User: The target is small ribosomal subunit protein uS17 from unclassified Candidatus Omnitrophota, possibly one domain of it.

Target sequence: MEAMSRRKHKIGIVVSDSMEKTIVVRIGRSAKHPVYGRIMSKSRKVMAHDEKKEAKAGDRVSIEETRPLSKNKRWRLIEVLK

Starting antibody Fv, numbered sequentially along each chain: VH: EVQLQESGPSLVKPSQTLSLTCSVTGDSITSSSSSWIRKFPGNKLEYMGYINEYGGTDYHPSLKSRISITRDTSKNQYYLQLNSVTTEDTATYYCARFYLRYWGQGTSVTVSS VL: DIVLTQSPATLSVTPGDSVSLSCRASQSVDFLLHWYQQKSHESPRLLIKYAAYRNSGIPSRFSGSGSGTDFTLSINSVETEDFGMYFCQQDYSDLWTFGGGTKLEIK

Co-folded model of the target and the binder:
């Protein structure tokens, strides 16, 4: 990531904590479908760095975008929300 | 324990450059983004900008032409430079870090002839 | 810019009253809305993060709720030390913004 890039801040749910110092986090929110009117969830999964191994699957977490830490890891854990 | 302390002049003349220092102890400035905020007379808060842990910056659009935020990682300090000040820049200036979780005590700056 | 509108501008209460302070965002900020207290001659203090999570050391009489555009800070049984300014702040967008504040004062 470039030194002047803006960084996003997201809240999500940890869906996997089995990788070394890496969590998979689902981010997203509900969206109303324009035709059917019911709420439909829109989400994606991102990989985040968890240096201190603080987060577990099922945890609600705050994450931020960072420079790439690996090919697929561009986020890091800010904190576990309790 | 993370502590932040602002320092710099309390009085600056119009058209001059305001320069402030934030000294950080208890944490490295490379561990999170470092920000400047100001509070105007009348209790209005304005986020001015940040410098991230990699040295990248982003600024409030209204200030972009005259603001600079820099750092010295060896001193664990970061700085505000605001050029061409007017009386409208009179405010209390705060440094803050980690998504505004840690705040300095603030320093009052008056811009006056 | 995301504008945060706080109401009321001033809230006069007697200690022991319970109060609610409102913050409305001009567009959704999801849960990325935070509440700060600022007493006279002090720097802002983070009270509530992510709409509803109390910061460490904050008394349980403070609570937050809401998401999207409508947020509330509640103080159950106001104490004399609670008088001062309260600000909401969002960090959802690239440009972080604050509300105009609510002054909590003794009646």
């Amino acid at each position: 990531m470039e030194a002047m890039s803006r960084r996003k801040h997201k809240i999500g749910i940890v869906v996997s904590d089995s990788m070394e110092k890496t969590i998979v986090v689902r981010i997203g929110r509900s969206a109303k479908h324009p035709v059917y009117g019911r709420i439909m969830s829109k989400s994606r999964k991102v990989m985040a760095h968890d240096e201190k191994k603080e987060a577990k699957a099922g945890d609600r977490v705050s994450i931020e975008e960072t420079r790439p830490l690996s090919k697929n890891k561009r986020w890091r854990l800010i904190e576990v929300l309790k | 324990e993370v502590q932040l302390q602002e320092s710099g002049p309390s009085l600056v003349k119009p058209s001059q450059t305001l320069s402030l220092t934030c000294s950080v102890t208890g944490d490295s400035i490379t561990s999170s983004s470092s920000s400047w905020i100001r509070k105007f007379p009348g209790n209005k808060l304005e986020y001015m900008g940040y410098i991230n842990e990699y040295g990248g910056t982003d600024y409030h659009p209204s200030l972009k032409s005259r603001i600079s935020i820099t750092r010295d990682t060896s001193k664990n300090q970061y700085y505000l430079q605001l050029n061409s000040v007017t009386t409208e820049d009179t405010a209390t200036y705060y440094c803050a870090r980690f998504y505004l979780r840690y705040w300095g005590q603030g320093t009052s700056v008056t811009v006056s002839s | 810019d995301i504008v945060l509108t706080q109401s009321p501008a001033t809230l006069s209460v007697t200690p022991g009253d319970s109060v609610s302070l409102s913050c409305r965002a001009s567009q959704s900020v999801d849960f990325l809305l935070h509440w700060y207290q600022q007493k006279s001659h002090e720097s802002p203090r983070l009270l509530i993060k992510y709409a509803a999570y109390r910061n460490s050391g904050i008394p349980s009489r403070f609570s937050g709720s809401g998401s999207g555009t409508d947020f509330t800070l509640s103080i159950n049984s106001v104490e004399t030390e609670d008088f001062g300014m309260y600000f909401c702040q969002q960090d959802y967008s690239d440009l972080w913004t604050f509300g105009g504040g609510t002054k909590l004062e003794i009646k």

Expert: All structures and binding effects here are computed predictions, not measurements.

User: What happens with light S28->T and light Y50->H?

Expert: Light S28 in CDR-L1 only grazes target R29. Light Y50 in CDR-L2 hydrogen-bonds to target H9, S62 and E79 and rests against I11 and L81. The design comes out far behind the start in the prediction, with no reliable pose. Losing the well-connected tyrosine is the likelier cause, though neither substitution is isolated.

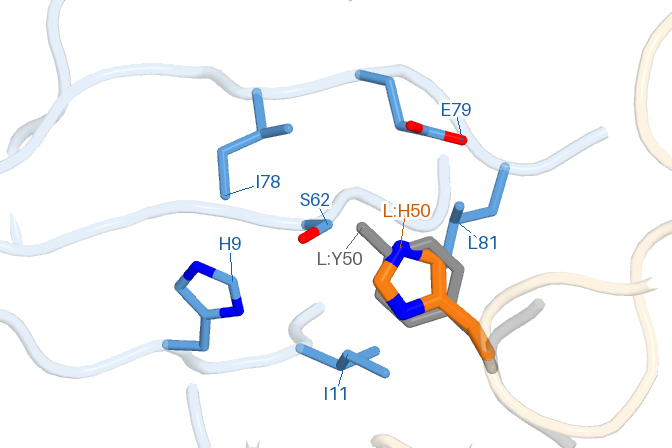
Light Y50->H near target H9, S62 and E79, with the old side chain gray, the new one orange and target residues blue. Dashes in these pictures mark polar contacts in a single prediction; some don't hold up in repeat predictions, and the text doesn't count them.

User: How about heavy Y99->L with light F31->Y?

Expert: Heavy Y99 in CDR-H3 lies against target H9 and I78 and hydrogen-bonds to E64, while light F31 in CDR-L1 brushes target I11. This pair is far inferior by the score, and its placement is uncertain. Leucine cannot make the bond to E64, which may contribute.

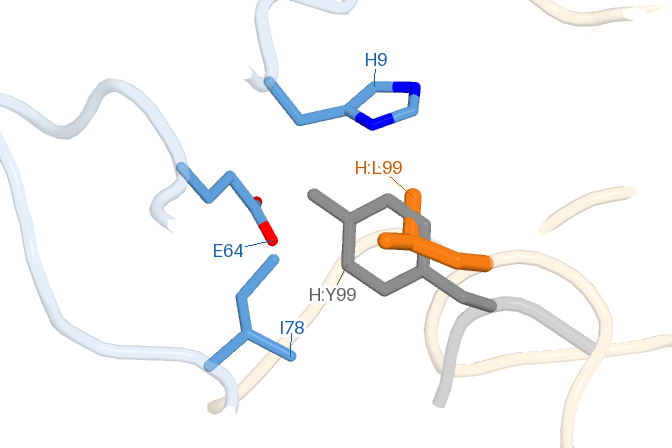
Heavy Y99->L beside target H9, E64 and I78.

User: And light L32->F alone?

Expert: Light L32 in CDR-L1 nestles against target H9 and I11. A much weaker binder is expected, and no dependable complex emerges. The ring is probably too bulky for that space.

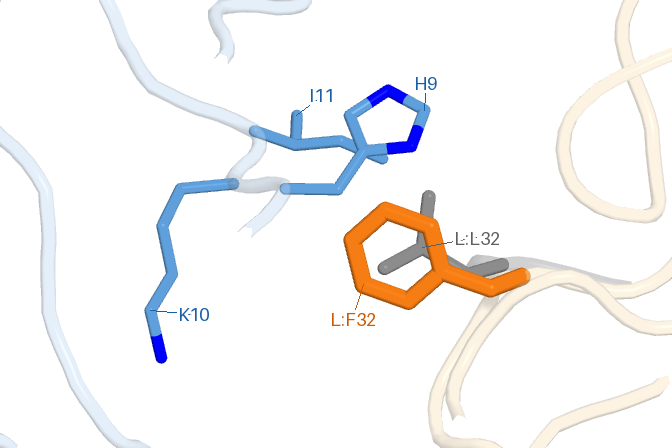
Light L32->F beside target H9, K10 and I11.

User: What do light K49->R and light Y53->Q do?

Expert: Light K49, a framework residue, forms a salt bridge with target E79, and light Y53 in CDR-L2 covers target L81 and K82. The prediction puts this design far behind, without a settled pose. Arginine keeps the charge but changes its geometry, and glutamine gives up the ring; either could matter.

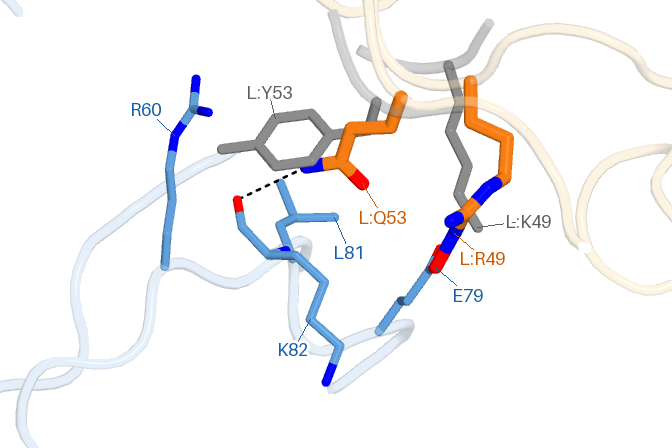
Light K49->R and Y53->Q near target E79, L81 and K82.

User: What about heavy Y99->N with light Y53->E?

Expert: These replace the tyrosine at target H9, E64 and I78 and the one at target L81 and K82. By the score, the result is far inferior, and it docks unconvincingly. Asparagine may be too short, and glutamate could be repelled by target E79.

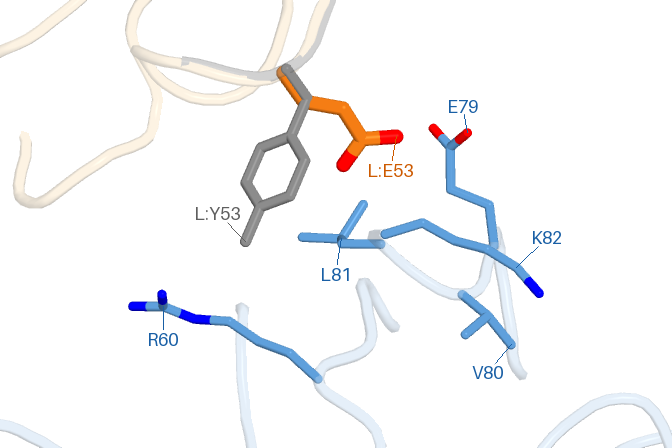
Light Y53->E, laid onto the earlier pose, near target E79, L81 and K82.

User: How does heavy S33->Y fare?

Expert: Heavy S33 in CDR-H1 hydrogen-bonds to target R7. The design comes out about level in the prediction, so the start remains the running best. The tyrosine leans on target R7 and E64 and bonds to E64, apparently trading one interaction for others of similar worth.

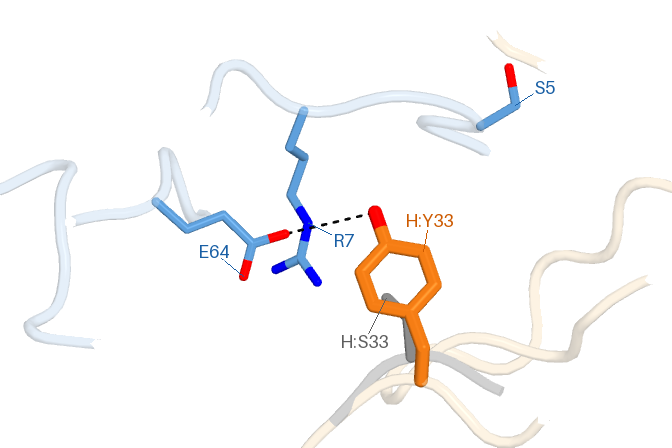
Heavy S33->Y near target S5, R7 and E64.

User: And light Y50->N with light Y53->T?

Expert: These two CDR-L2 tyrosines together span target H9, I11, S62, E79, L81 and K82. The design is expected to bind far more weakly and has no trustworthy pose. The smaller side chains probably leave much of that surface uncovered.

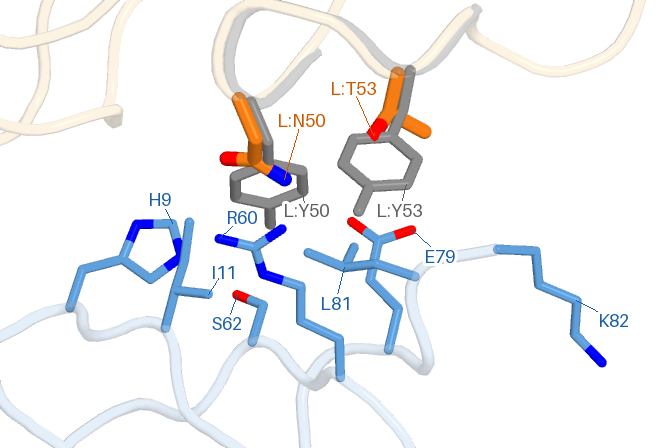
Light Y50->N and Y53->T, laid onto the earlier pose, near target H9, S62, E79 and L81.

User: What about heavy G56->S with light Y50->W?

Expert: Heavy G56 in CDR-H2 skims target A3 and M4, and light Y50 bonds to target H9, S62 and E79. This design falls far behind in the prediction, with its position unresolved. Tryptophan is larger and lacks the hydroxyl, so aromatic character alone may not suffice, although the serine could share the blame.

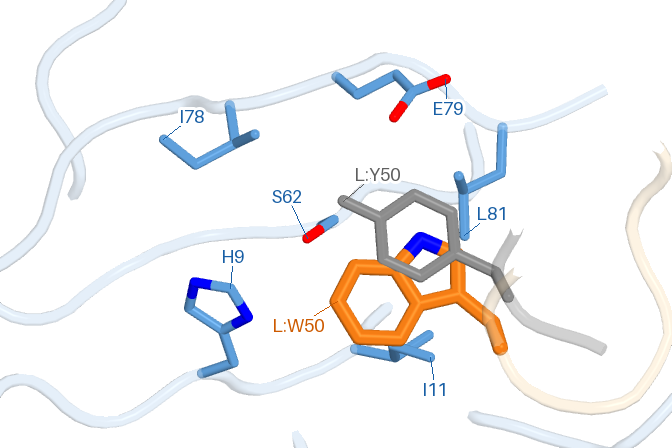
Light Y50->W among target H9, I11, S62, E79 and L81.

User: What comes of heavy G56->D and light D30->E?

Expert: Heavy G56 hardly reaches the target, and light D30 in CDR-L1 has no lasting contact. The design is superior by the score and becomes the running best. Heavy D56 forms a salt bridge with target R67, and light E30 with target K10. The pose shifts: heavy Y50 gains bonds to target R7 and E64, while heavy E53 loses its bridge to R7 but also escapes the like charge of E64. Better charge matching plausibly helps, though the credit cannot be divided.

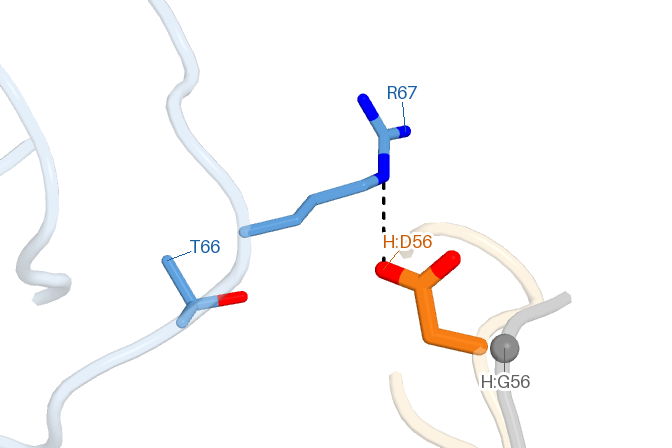
Heavy G56->D near target T66 and R67, with the old binder laid onto the new pose.

User: From there, what does heavy Y99->H do?

Expert: Heavy Y99 now touches target H9 and I78 and hydrogen-bonds to E64 and R76. The variant is expected to be a stronger binder, and the histidine is carried forward. It retains the bond to E64 and the contact with I78, as a compact polar ring can. Since it touches less than tyrosine, the contacts do not explain the gain.

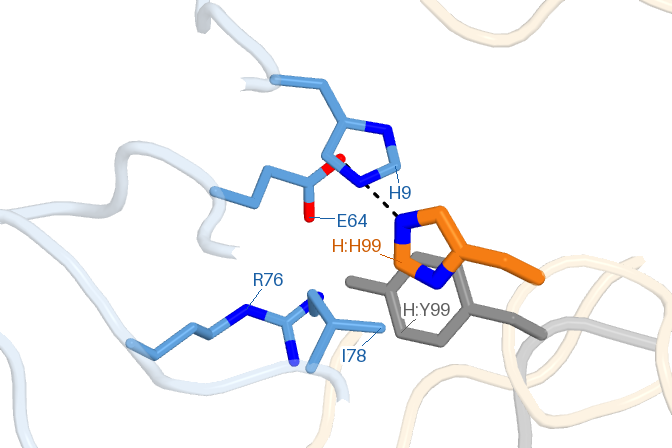
Heavy Y99->H among target H9, E64, R76 and I78.

User: What about heavy S33->Y on this background?

Expert: Here heavy S33 only brushes target R76. The design comes out behind the running best in the prediction. The tyrosine bonds to target R7 and E64 and presses against R76, but heavy Y50 loses its bond to E64, and heavy D58 its salt bridge to R7. The ring may be competing for partners already well served.

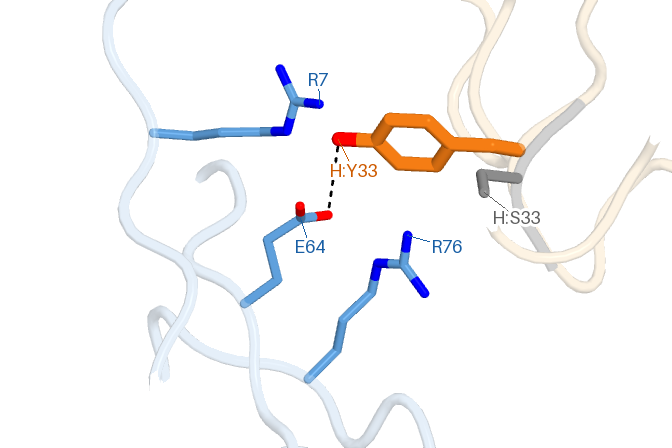
Heavy S33->Y among target R7, E64 and R76.

User: And heavy H99->Y with light F31->L?

Expert: Heavy H99 contacts target E64 and I78, and light F31 grazes target I11. The score is essentially unchanged, so neither substitution is kept. Tyrosine regains target H9 and R76, and leucine settles against I11. The leucine might offset the reversion, or the histidine's advantage may be modest.

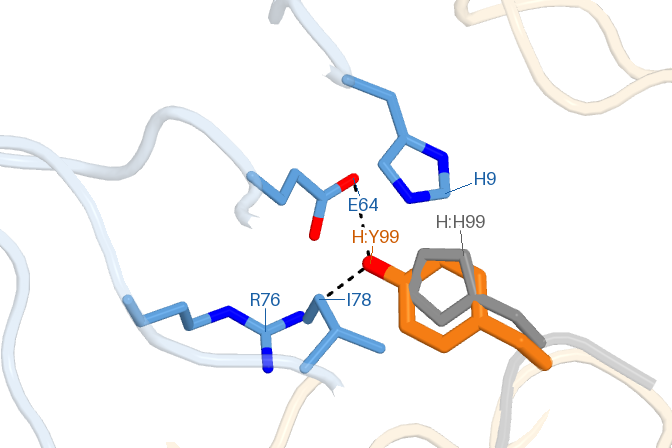
Heavy H99->Y among target H9, E64, R76 and I78.

User: How do heavy F98->L and light Y92->R fare?

Expert: Heavy F98 in CDR-H3 lightly touches target I78, as light Y92 in CDR-L3 does target H9 and K10. A weaker binder is expected. Leucine remains marginal at I78, while arginine puts a positive charge beside K10, making repulsion a plausible cause.

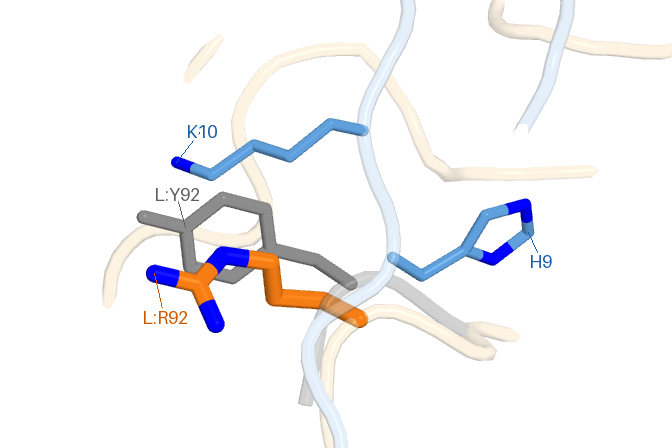
Light Y92->R near target H9 and K10.

User: What about heavy N52->D with light S93->T?

Expert: Heavy N52 in CDR-H2 skims target T66 and R76, and light S93 in CDR-L3 has no consistent partner. This design comes out ahead in the prediction and becomes the running best. Heavy D52 forms a salt bridge with target R7, which heavy D56 now also reaches, and light T93 lies against target R6 and K8. Heavy Y50 loses its bond to target E64. Both the added acid and the extra methyl group suit this basic stretch of long side chains, so either may be responsible.

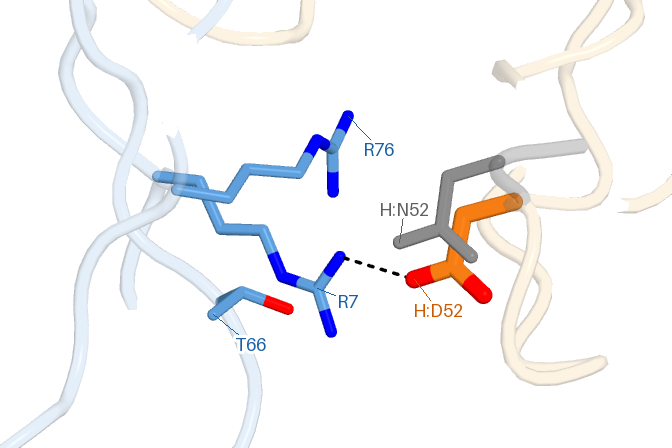
Heavy N52->D near target R7, T66 and R76.

User: And heavy Y54->V with light Y92->D?

Expert: Heavy Y54 in CDR-H2 rests on target R67 and L69, with a backbone hydrogen bond to R67. Light Y92 now lies along target K8 and bonds to K10 and the H9 backbone. The design is far inferior by the score. Valine keeps only a contact with R67, aspartate just grazes H9, and light T93 loses target R6 and K8. An acid near lysines apparently cannot make up for the loss of these rings.

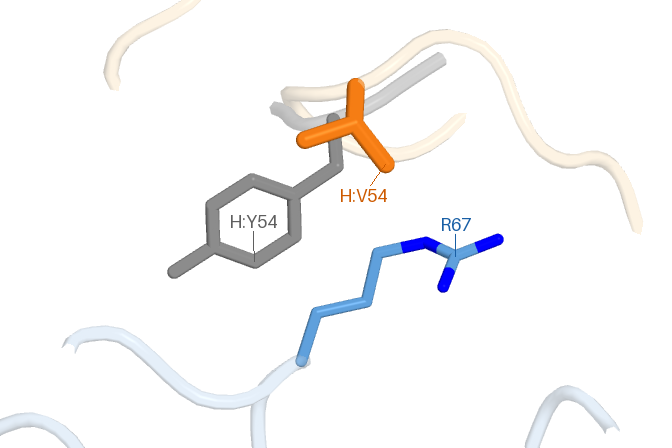
Heavy Y54->V beside target R67, with the old binder laid onto the new pose.

User: What do light Y50->E and light T93->E give?

Expert: Light Y50 bonds to target S62 and E79 and covers H9, I11 and L81; light T93 touches target R6 and K8. Much weaker binding is expected, and no credible pose is found. Glutamate at light 50 would remove the ring and face target E79, a likely source of repulsion.

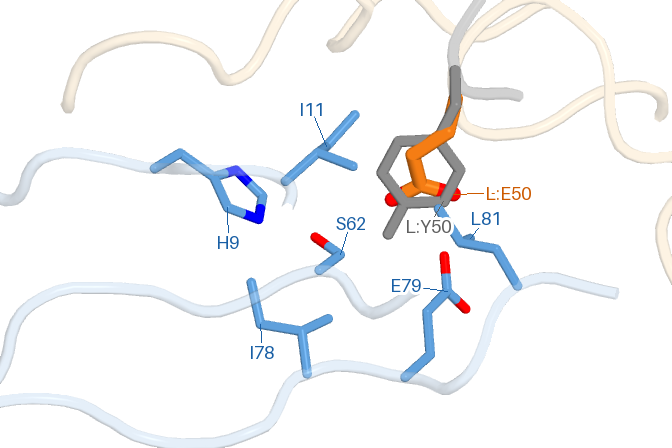
Light Y50->E among target H9, I11, S62, E79 and L81.

User: How about heavy S33->N with light Y53->T?

Expert: Heavy S33 grazes target R76, and light Y53 covers target L81 and K82. The prediction shows a near tie, leaving the running best in place. Asparagine brushes target E64, and threonine makes no lasting contact. Light Y53 thus looks dispensable here, which points to light Y50->N as the earlier problem, albeit on another background.

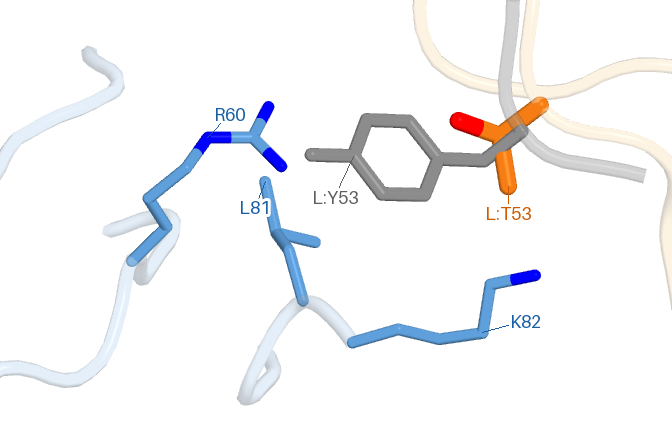
Light Y53->T near target R60, L81 and K82.

User: And heavy Y50->K with light F31->H?

Expert: Heavy Y50 in CDR-H2 now only skims target R7, and light F31 target I11. Binding is expected to stay about the same, and neither substitution is kept. Lysine finds no steady partner and histidine still just brushes I11, so both positions seem peripheral in this pose.

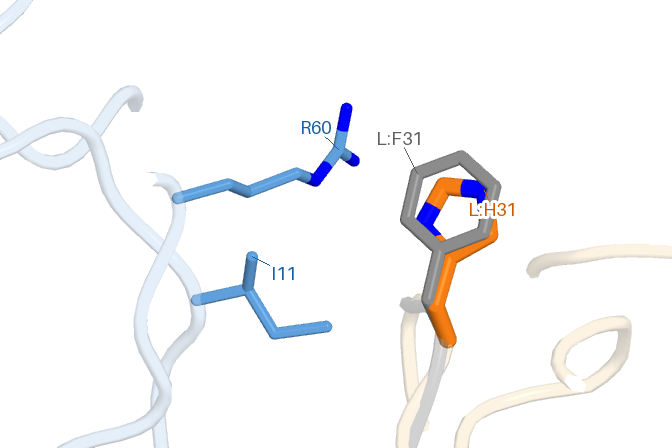
Light F31->H near target I11 and R60.

User: Which design is best overall?

Expert: The one combining heavy N52->D, G56->D and Y99->H with light D30->E and S93->T. It comes out far ahead of the start in the prediction, with a confidently modelled interface.

Its sequence: VH: EVQLQESGPSLVKPSQTLSLTCSVTGDSITSSSSSWIRKFPGNKLEYMGYIDEYGDTDYHPSLKSRISITRDTSKNQYYLQLNSVTTEDTATYYCARFHLRYWGQGTSVTVSS VL: DIVLTQSPATLSVTPGDSVSLSCRASQSVEFLLHWYQQKSHESPRLLIKYAAYRNSGIPSRFSGSGSGTDFTLSINSVETEDFGMYFCQQDYTDLWTFGGGTKLEIK

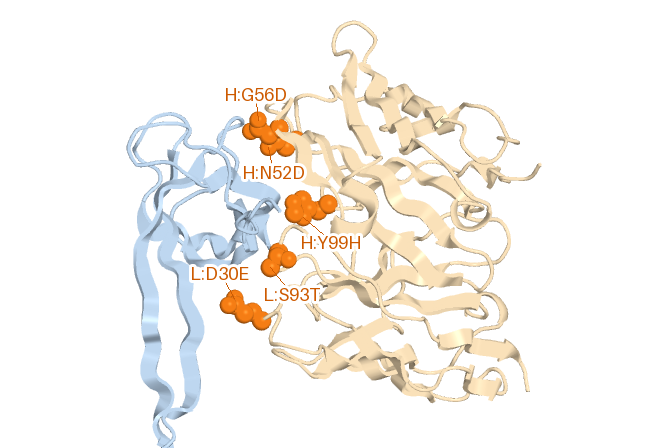
The whole final complex, with the target pale blue, the binder pale orange and side chains that differ from the start as orange spheres.

User: So what does this target want from a binder?

Expert: The predictions favor acids facing its basic residues: heavy D52 and D56 at target R7, D56 also at R67, heavy E53 at R76, heavy D58 and light D94 at R6, and light E30 at K10. Target E79 takes the opposite charge, from light K49 and heavy R101.

On the target's strands, they favor tyrosine at light 50, since every design replacing it falls far behind, though always alongside another substitution. They also favor leucine at light 32 against target H9 and I11, and a hydrogen-bonding ring, preferably histidine, at heavy 99 by target E64 and I78. Heavy Y54 and light Y92 look worth keeping, with threonine at light 93 against target R6 and K8.

Light 31, light 53 and heavy 50 appear more tolerant. The predictions argue against extra bulk at light 32, tyrosine at heavy 33 once neighbors engage target R7 and E64, a positive charge beside target K10, and an acid beside target E79.